The target was the archaeal signal recognition particle 19 kDa protein.

Target sequence: MSSKKPTVIYPEYFDVRLKRSEGRKVPASEAVKSPNIDELSIILSKLGCDFSISESRHPSNWASSKGCLKVNAQFSKTQLLHKLGAGLKELRKTN

Starting antibody Fv, with heavy (HC) and light (LC) chains each numbered sequentially: VH: QVQLVESGGGLVKPGGSLRLSCAASGFTFSKNFMTWIRQAPGQGLEWVSYILRDGDTTYYADSVKGRFTISRDNAKNSLFLQMNSLRVEDTAVYYCARLTHRIYMDVWGQGTTVTVSS VL: DIQMTQSPSSLSASVGDRVTITCRASQSINKFLNWYQQKPGKAPKLLIYAASKLQSGVPSRFSGSGSGTDFTLTISSLQPEDFATYYCQQSYDYVELTFGQGTRLEIK

Backbone model:
């Protein structure tokens, strides 16, 4: 069984203040102001994903100021992004 | 070795205010979520509020929204609960607890008692 | 919010008995269910998380099972130190945490 490289998730993917060209990876309807890596970790735990928090900067660098999550998931990256975006909207609606 | 110690409980009249503190030791406080849980006399456990590592992201039970404020000072390894507009039904033992990212409490303090009575 | 209902509210049992406590959620919570033990005058202590995973330092006579809406805490051979109140708590709703009303386990 070959090892699988973890999916890298940056909080900026879900930042409603960013354009798609600036790193947002989900529609504005699935994005929030100032996405929080800790909120993402709560959602990942609910999804049953193993993950780690990394302070590593991505080579392209605009996304790295808040660190990232390295996720071992059975979902595709596109599916994971959608689930995380939906989870963020749910968390922020009740606050 | 891991320890949470609450303080600041006491007797207060309805409409009054009280500030609870929780001192943490034996773990890296700034890397952990924290929560308050309360227990009225002879009753079960009720969640009050929790706070994420950044100190800015907070969540409250409906029964305390607008009256209670959770906060933390990571430099002092301390968690706080500011309780305003207190009501008789806020009478309880208040527990400080460490909250995991799977939303359960793996470390608890021994509690501090708040009595709201005229 | 998600209501958690425990059964029974109290029970009496003898040392050595097998004891079963149930917890029912008002909607499916998958395996996001935790169990706590509270002795009189003491803080609660985590026993089981994720429905069936034993917390470090908890004796193996404790076990948890269930998924969806129905969950069970089992003590396989009751010991004197197990007389306490037991609470379930759901982790599915991460902004409105709720506990069961508790089950008091008394010595017969």
């Amino acid at each position: 069984m070959s090892s699988k490289k973890p999916t890298v998730i940056y909080p900026e993917y879900f930042d409603v203040r960013l354009k798609r060209s600036e790193g947002r990876k989900v529609p504005a309807s699935e994005a929030v102001k100032s996405p929080n890596i800790d909120e993402l970790s709560i959602i990942l735990s609910k999804l049953g994903c193993d993950f780690s928090i990394s302070e590593s900067r991505h080579p392209s660098n605009w996304a790295s100021s808040k660190g990232c999550l390295k996720v071992n998931a059975q979902f595709s990256k596109t599916q994971l992004l959608h689930k995380l975006g939906a989870g963020l909207k749910e968390l922020r609606k009740t606050n | 070795q891991v320890q949470l110690v609450e303080s600041g409980g006491g007797l207060v009249k309805p409409g009054g205010s009280l500030r609870l503190s929780c001192a943490a030791s034996g773990f890296t406080f700034s890397k952990n979520f924290m929560t308050w849980i309360r227990q009225a006399p002879g009753q079960g456990l009720e969640w009050v509020s929790y706070i994420l590592r950044d100190g800015d992201t907070t969540y409250y039970a409906d029964s305390v929204k607008g009256r209670f404020t959770i906060s933390r000072d990571n430099a002092k390894n301390s968690l706080f609960l500011q309780m305003n507009s207190l009501r008789v039904e806020d009478t309880a033992v208040y527990y400080c607890a460490r909250l995991t990212h799977r939303i359960y409490m793996d470390v608890w303090g021994q509690g501090t008692t708040v009595t709201v009575s005229s | 919010d998600i209501q958690m209902t425990q059964s029974p509210s109290s029970l009496s049992a003898s040392v050595g008995d097998r004891v079963t406590i149930t917890c029912r959620a008002s909607q499916s919570i998958n395996k996001f269910l935790n169990w706590y033990q509270q002795k009189p005058g003491k803080a609660p202590k985590l026993l089981i998380y994720a429905a069936s995973k034993l917390q470090s330092g908890v004796p193996s006579r404790f076990s948890g099972s269930g998924s969806g809406t129905d969950f069970t805490l089992t003590i396989s051979s009751l010991q004197p130190e197990d007389f306490a109140t037991y609470y379930c708590q759901q982790s599915y709703d991460y902004v409105e945490l709720t506990f069961g009303q508790g089950t008091r386990l008394e010595i017969k």

All structures and outcomes described here are computational predictions, and none was tested by experiment.

## Variant 1: HC T57→Q and HC R102→Q

Versus the starting design, the variant with HC T57→Q in CDR-H2 and HC R102→Q in CDR-H3 was predicted to be the stronger binder. HC T57 had hydrogen-bonded to target N36 and rested against E39. The longer glutamine lay against both and reached target R92 with a hydrogen bond, although the HC T58 backbone lost its bond to target N95. HC residue 102 only grazed target S45 before and after. The contacts pointed to HC Q57, but neither edit was tested alone. Both were carried forward.

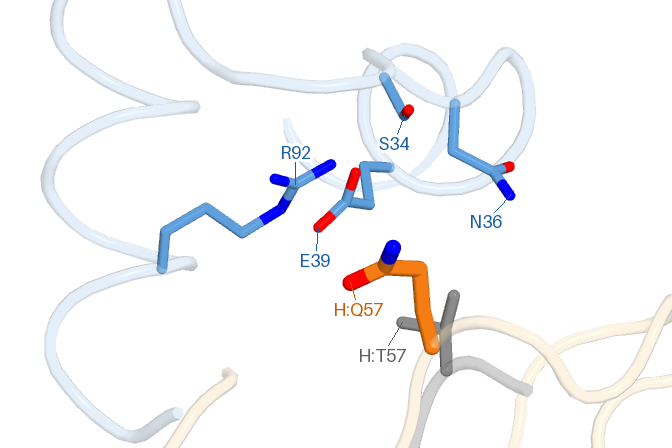
HC T57→Q, with the old side chain in gray, the new one in orange and target S34, N36, E39 and R92 in blue. Only one of the repeated predictions is pictured each time, with dashes for its possible hydrogen bonds; the discussion ignores those that don't recur across predictions.

## Variant 2: HC I103→Q

The HC I103→Q variant, set against the best design so far, was modelled as an equivalent binder. This CDR-H3 edit exchanged nonpolar contact with target I42 for a hydrogen bond to target K46. Nearby, K46 left LC Y92 and bonded to the LC S91 backbone, while LC Y94 traded target I42 for G87 and E90. The gains and losses apparently balanced, and the edit was not kept.

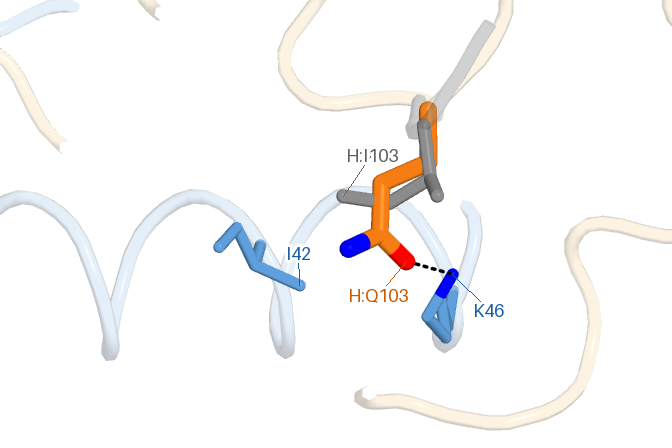
HC I103→Q beside target I42 and K46.

## Variant 3: LC F32→N

The predicted effect of LC F32→N on binding, judged against the best design so far, was an improvement. The CDR-L1 phenylalanine had leaned on target K46, whereas asparagine hydrogen-bonded to the backbone of target S45 and K46. A small amide may suit the exposed backbone groups of this helical segment. The pose also shifted: HC L52 moved from target E39 to I42, and HC Q57 bonded to target N36 and E39 instead of R92, so the benefit may not have been purely local. The edit was retained.

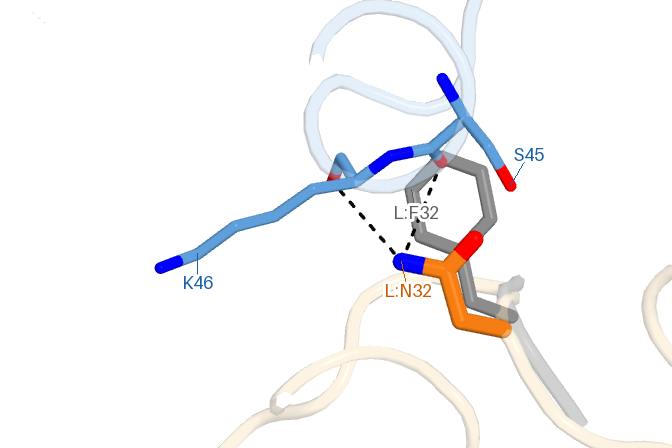
LC F32→N with target S45 and K46, the previous binder superimposed on the new pose.

## Variant 4: HC R53→Y

The HC R53→Y variant was expected to bind far more weakly than the best design so far. In CDR-H2, the arginine had lain against target D38 and formed a salt bridge with it, which neutral tyrosine cannot do. Loss of this charge pairing was a plausible cause, but the variant could not be placed reliably on the target, leaving its contacts unknown. Arginine was kept.

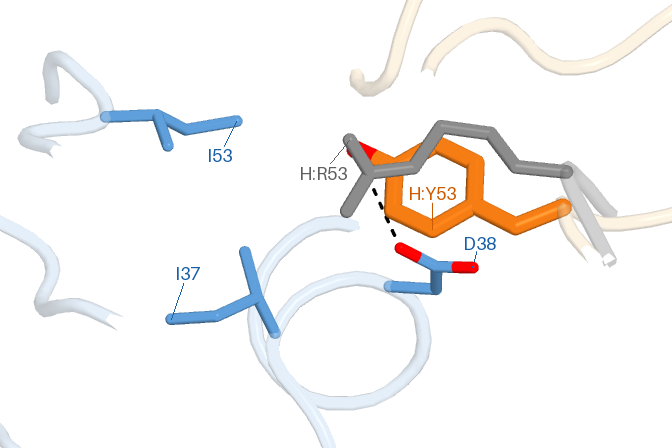
HC R53→Y near target I37, D38 and I53.

## Variant 5: HC Y59→K

Versus the best design so far, the HC Y59→K variant was predicted to be an equally good binder. Lysine preserved this CDR-H2 position's contacts with target L91 and N95, presumably through its long aliphatic stem, and added hydrogen bonds to the backbone of target L91 and K93. Further contacts formed with target N95 and I43, but HC Q57 lost its bond to target N36 and CDR-H3 lost contacts with target F51 and I53, perhaps cancelling the gains. The edit was not adopted.

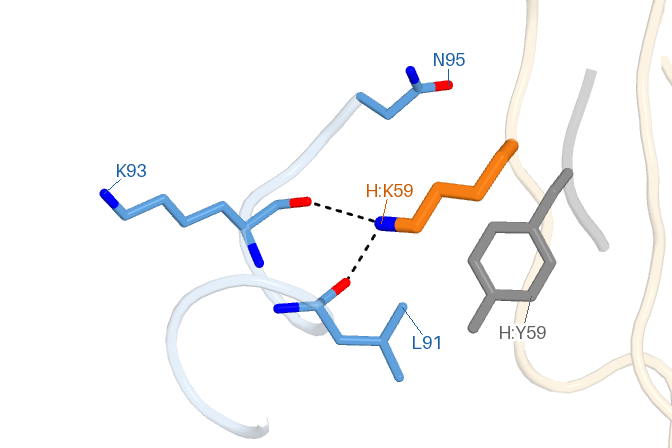
HC Y59→K with target L91, K93 and N95.

## Variant 6: HC H101→P

The HC H101→P variant, set against the best design so far, was computed to be a weaker binder. The CDR-H3 histidine had spanned a target helix and strand, hydrogen-bonding to D38 and fitting against S41, F51 and I53. Proline retained only F51 among these, while its backbone bonded to target S45. Its compact, nonpolar ring probably could not replace the reach and polarity of the imidazole, and the edit was dropped.

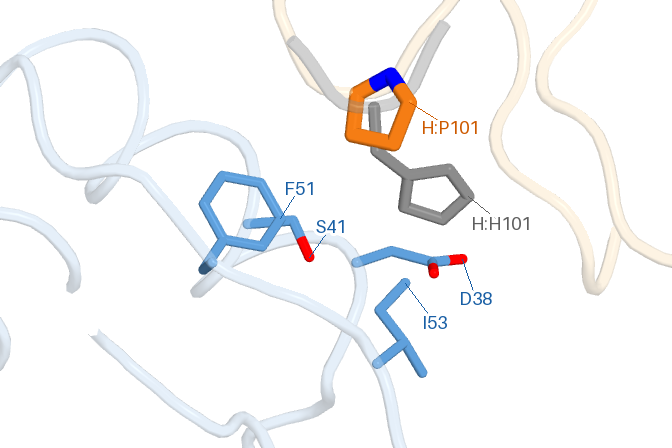
HC H101→P among target D38, S41, F51 and I53.

## Variant 7: HC Y50→D

The modelled effect of HC Y50→D on binding, judged against the best design so far, was neutral. This CDR-H2 tyrosine had only brushed target I42, and aspartate made no lasting contact with the target. LC N32 lost its hydrogen bond to the target S45 backbone at no evident cost. The edited position seemed peripheral to binding, and tyrosine stayed.

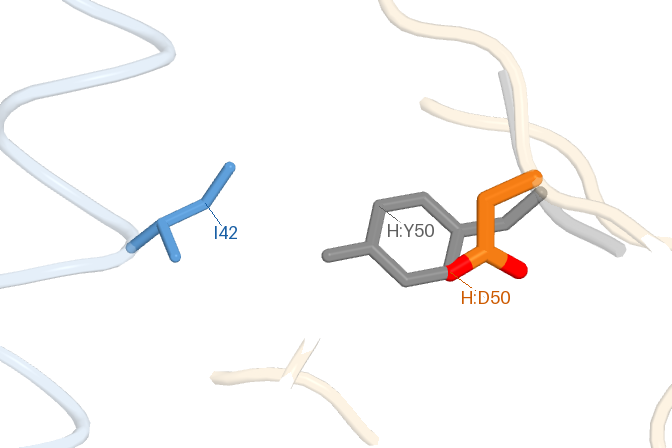
HC Y50→D and target I42.

## Variant 8: HC H101→T

Compared with the best design so far, the HC H101→T variant was expected to bind more weakly. Threonine still touched target S41 but lacked the histidine's hydrogen bond to D38 and its contacts with F51 and I53. The bond from LC N32 to the target S45 backbone also disappeared. As with proline, the side chain was probably too short to bridge helix and strand, even with a polar group available. Histidine was retained.

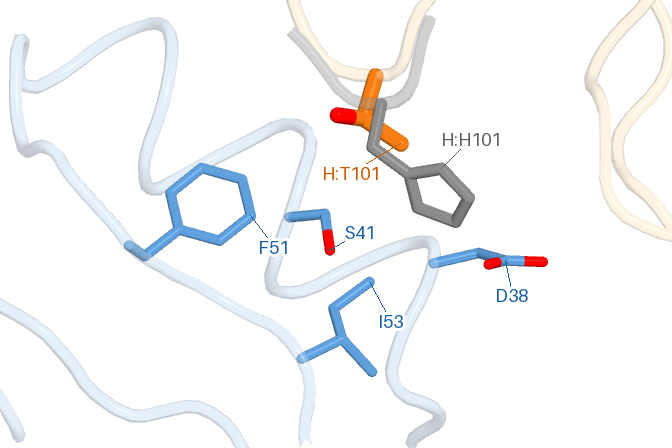
HC H101→T with target D38, S41, F51 and I53.

## Variant 9: HC T58→V

Versus the best design so far, the HC T58→V variant was predicted to bind about equally well. The edit replaced a hydroxyl with a methyl group in CDR-H2 while preserving the branched shape. Either residue made only marginal contact with target N95, suggesting that the hydroxyl contributed little. The edit was not carried forward.

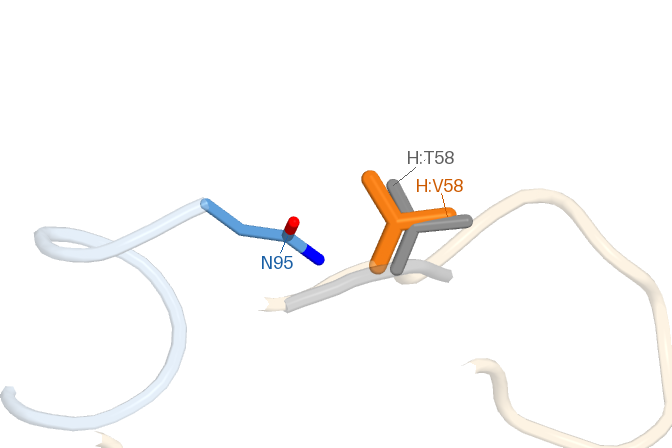
HC T58→V near target N95.

## Variant 10: LC Y92→K

The LC Y92→K variant, set against the best design so far, was modelled as a much weaker binder. Lysine lay against target K46, as the CDR-L3 tyrosine had, but LC N30 lost a hydrogen bond to the K46 backbone. A broad, flat side chain may have supported this part of the interface better than a slender, flexible one, although the contacts did not explain so large a decline. The edit was discarded.

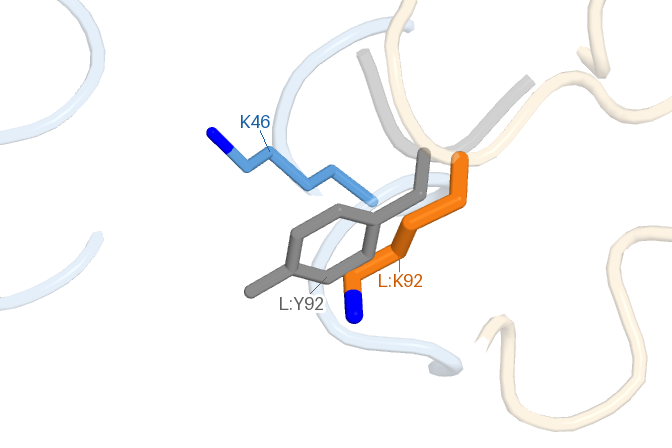
LC Y92→K beside target K46.

## Variant 11: LC S91→T

The computed effect of LC S91→T on binding, judged against the best design so far, was an improvement. Neither residue at this CDR-L3 position touched the target consistently. Elsewhere, LC N32 settled against target K46 and gave up its bond to the S45 backbone, and HC F33 lost contact with target I42. The added methyl group may have adjusted how the loops fitted together, but the contacts offered no direct explanation. The edit was carried forward.

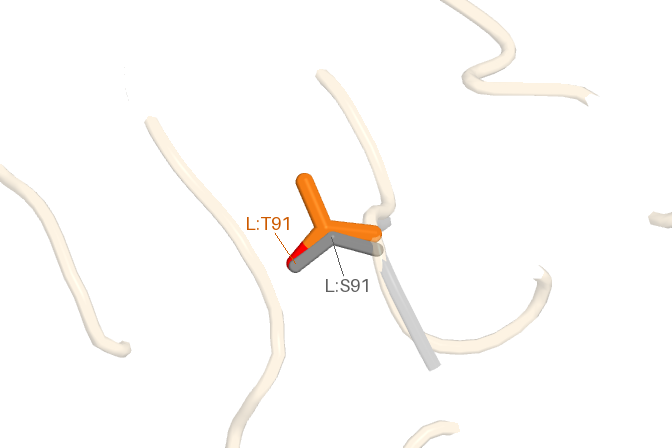
LC S91→T, with no target residue close enough to be shown.

## Variant 12: HC L52→R and HC D56→E

With HC L52→R and HC D56→E, both in CDR-H2, the variant was expected to bind more weakly than the best design so far. Leucine had fitted against target D38 and I42, whereas arginine only skimmed these and target E39 and L91. HC residue 56 lost its faint contact with target N95. Although HC F33 regained target I42, hydrogen bonds were lost from the HC R53 backbone to target D38 and from HC Q57 to target N36 and E39. The long, charged arginine may have disturbed the loop, but the edits were not tested separately. Neither was kept.

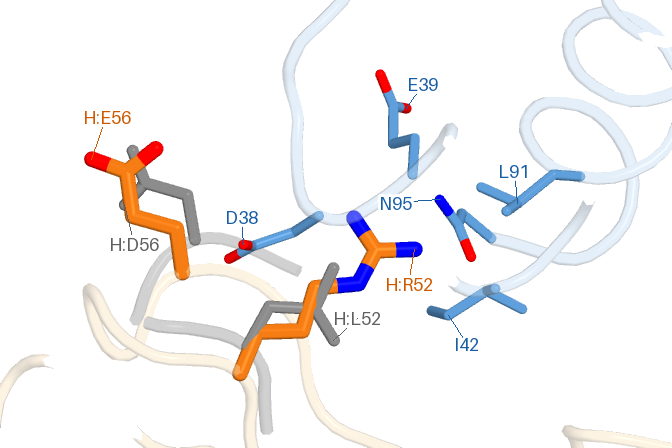
HC L52→R and HC D56→E with target D38, E39, I42, L91 and N95.

## Variant 13: HC L52→I and HC D56→K

Versus the best design so far, the variant with HC L52→I and HC D56→K was predicted to be the weaker binder. Isoleucine touched target D38 but not I42, which HC F33 contacted instead, and lysine found no stable partner. Also lost were the HC R53 salt bridge to target E55, the HC Q57 bond to target N36 and the HC Y59 contact with target L91. Leucine's shape may have mattered, but both variants that replaced it also removed HC D56, so the cause remained unresolved. Both edits were dropped.

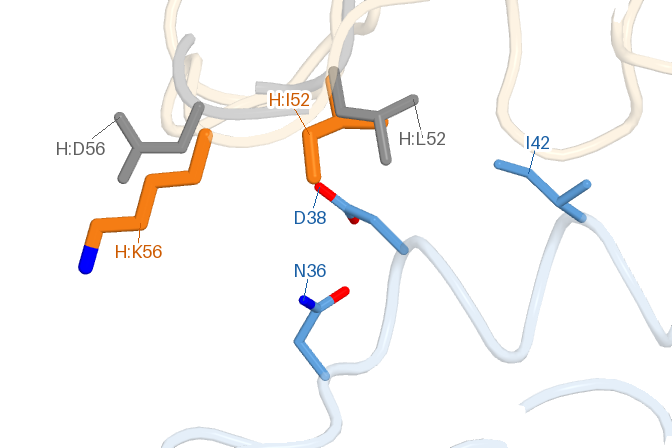
HC L52→I and HC D56→K with target N36, D38 and I42.

## Variant 14: HC I103→G

The HC I103→G variant, set against the best design so far, was computed to be a far weaker binder. Isoleucine had by now only light contact with target I42 and S45, and glycine kept that with S45, too small a difference to explain the result. Since glutamine had been tolerated earlier, CDR-H3 may have needed a side chain here to fill space or limit backbone flexibility. Isoleucine was retained.

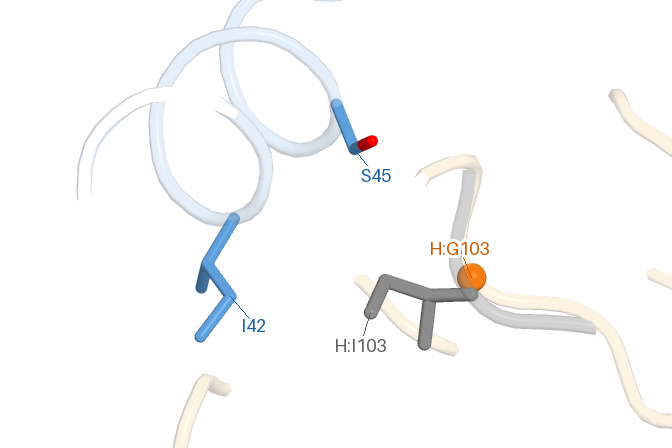
HC I103→G near target I42 and S45.

## Variant 15: LC Y92→R

The predicted effect of LC Y92→R on binding, judged against the best design so far, was neutral. Arginine maintained the tyrosine's contact with target K46 despite their like charges. HC F33 regained target I42, a backbone bond to target S45 passed from HC H101 to HC Q102, and LC N32 switched its bond from the target K46 backbone to that of S45. Positive charge alone therefore seemed unlikely to explain the lysine result; the flat guanidinium group may have stood in for the ring. The edit was not adopted.

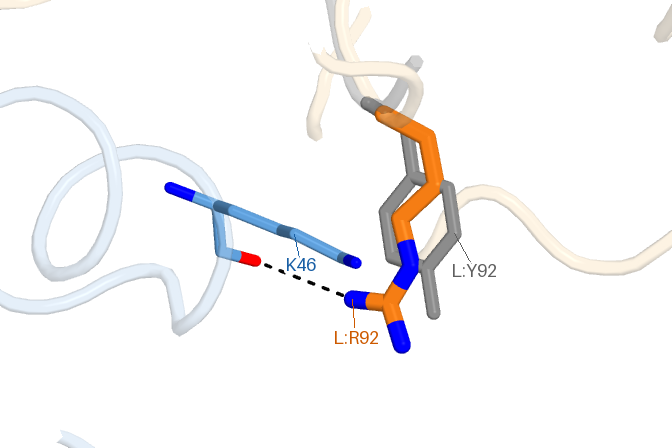
LC Y92→R beside target K46.

## Final design and target preferences

The best design overall was variant 11, carrying HC T57→Q, HC R102→Q, LC F32→N and LC S91→T. It was predicted to bind far better than the starting design, and its interface was modelled with confidence.

Final sequence: VH: QVQLVESGGGLVKPGGSLRLSCAASGFTFSKNFMTWIRQAPGQGLEWVSYILRDGDQTYYADSVKGRFTISRDNAKNSLFLQMNSLRVEDTAVYYCARLTHQIYMDVWGQGTTVTVSS VL: DIQMTQSPSSLSASVGDRVTITCRASQSINKNLNWYQQKPGKAPKLLIYAASKLQSGVPSRFSGSGSGTDFTLTISSLQPEDFATYYCQQTYDYVELTFGQGTRLEIK

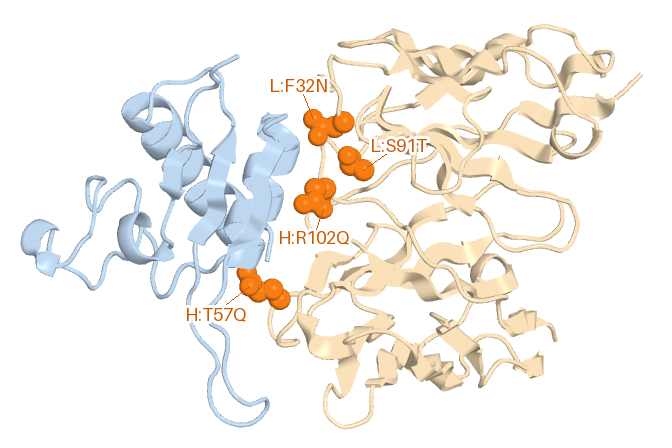
The final complex, with the target in pale blue, the binder in pale orange and side chains that differ from the start as orange spheres.

The predictions favored a binder that gripped the target helix from D38 to K46 and reached the adjacent strand. At one end, they preferred arginine at HC 53, salt-bridging target D38 and E55, and histidine at HC 101, linking target D38 and S41 with F51 and I53. Glutamine at HC 57, introduced together with HC Q102, supplied hydrogen bonds to target N36 and E39. Hydrophobic and aromatic side chains covered target I42 and L91, through HC L52, HC Y59 and LC Y94, although lysine also served at HC 59. Around target K46, the models favored a small amide at LC 32 and a large side chain with a planar group at LC 92, with threonine at LC 91 apparently helping indirectly.

The predictions argued against tyrosine at HC 53, short side chains at HC 101, glycine at HC 103, lysine at LC 92, and the paired replacements of HC L52 and D56. The edits tried at the marginal positions HC 50 and HC 58 made little predicted difference.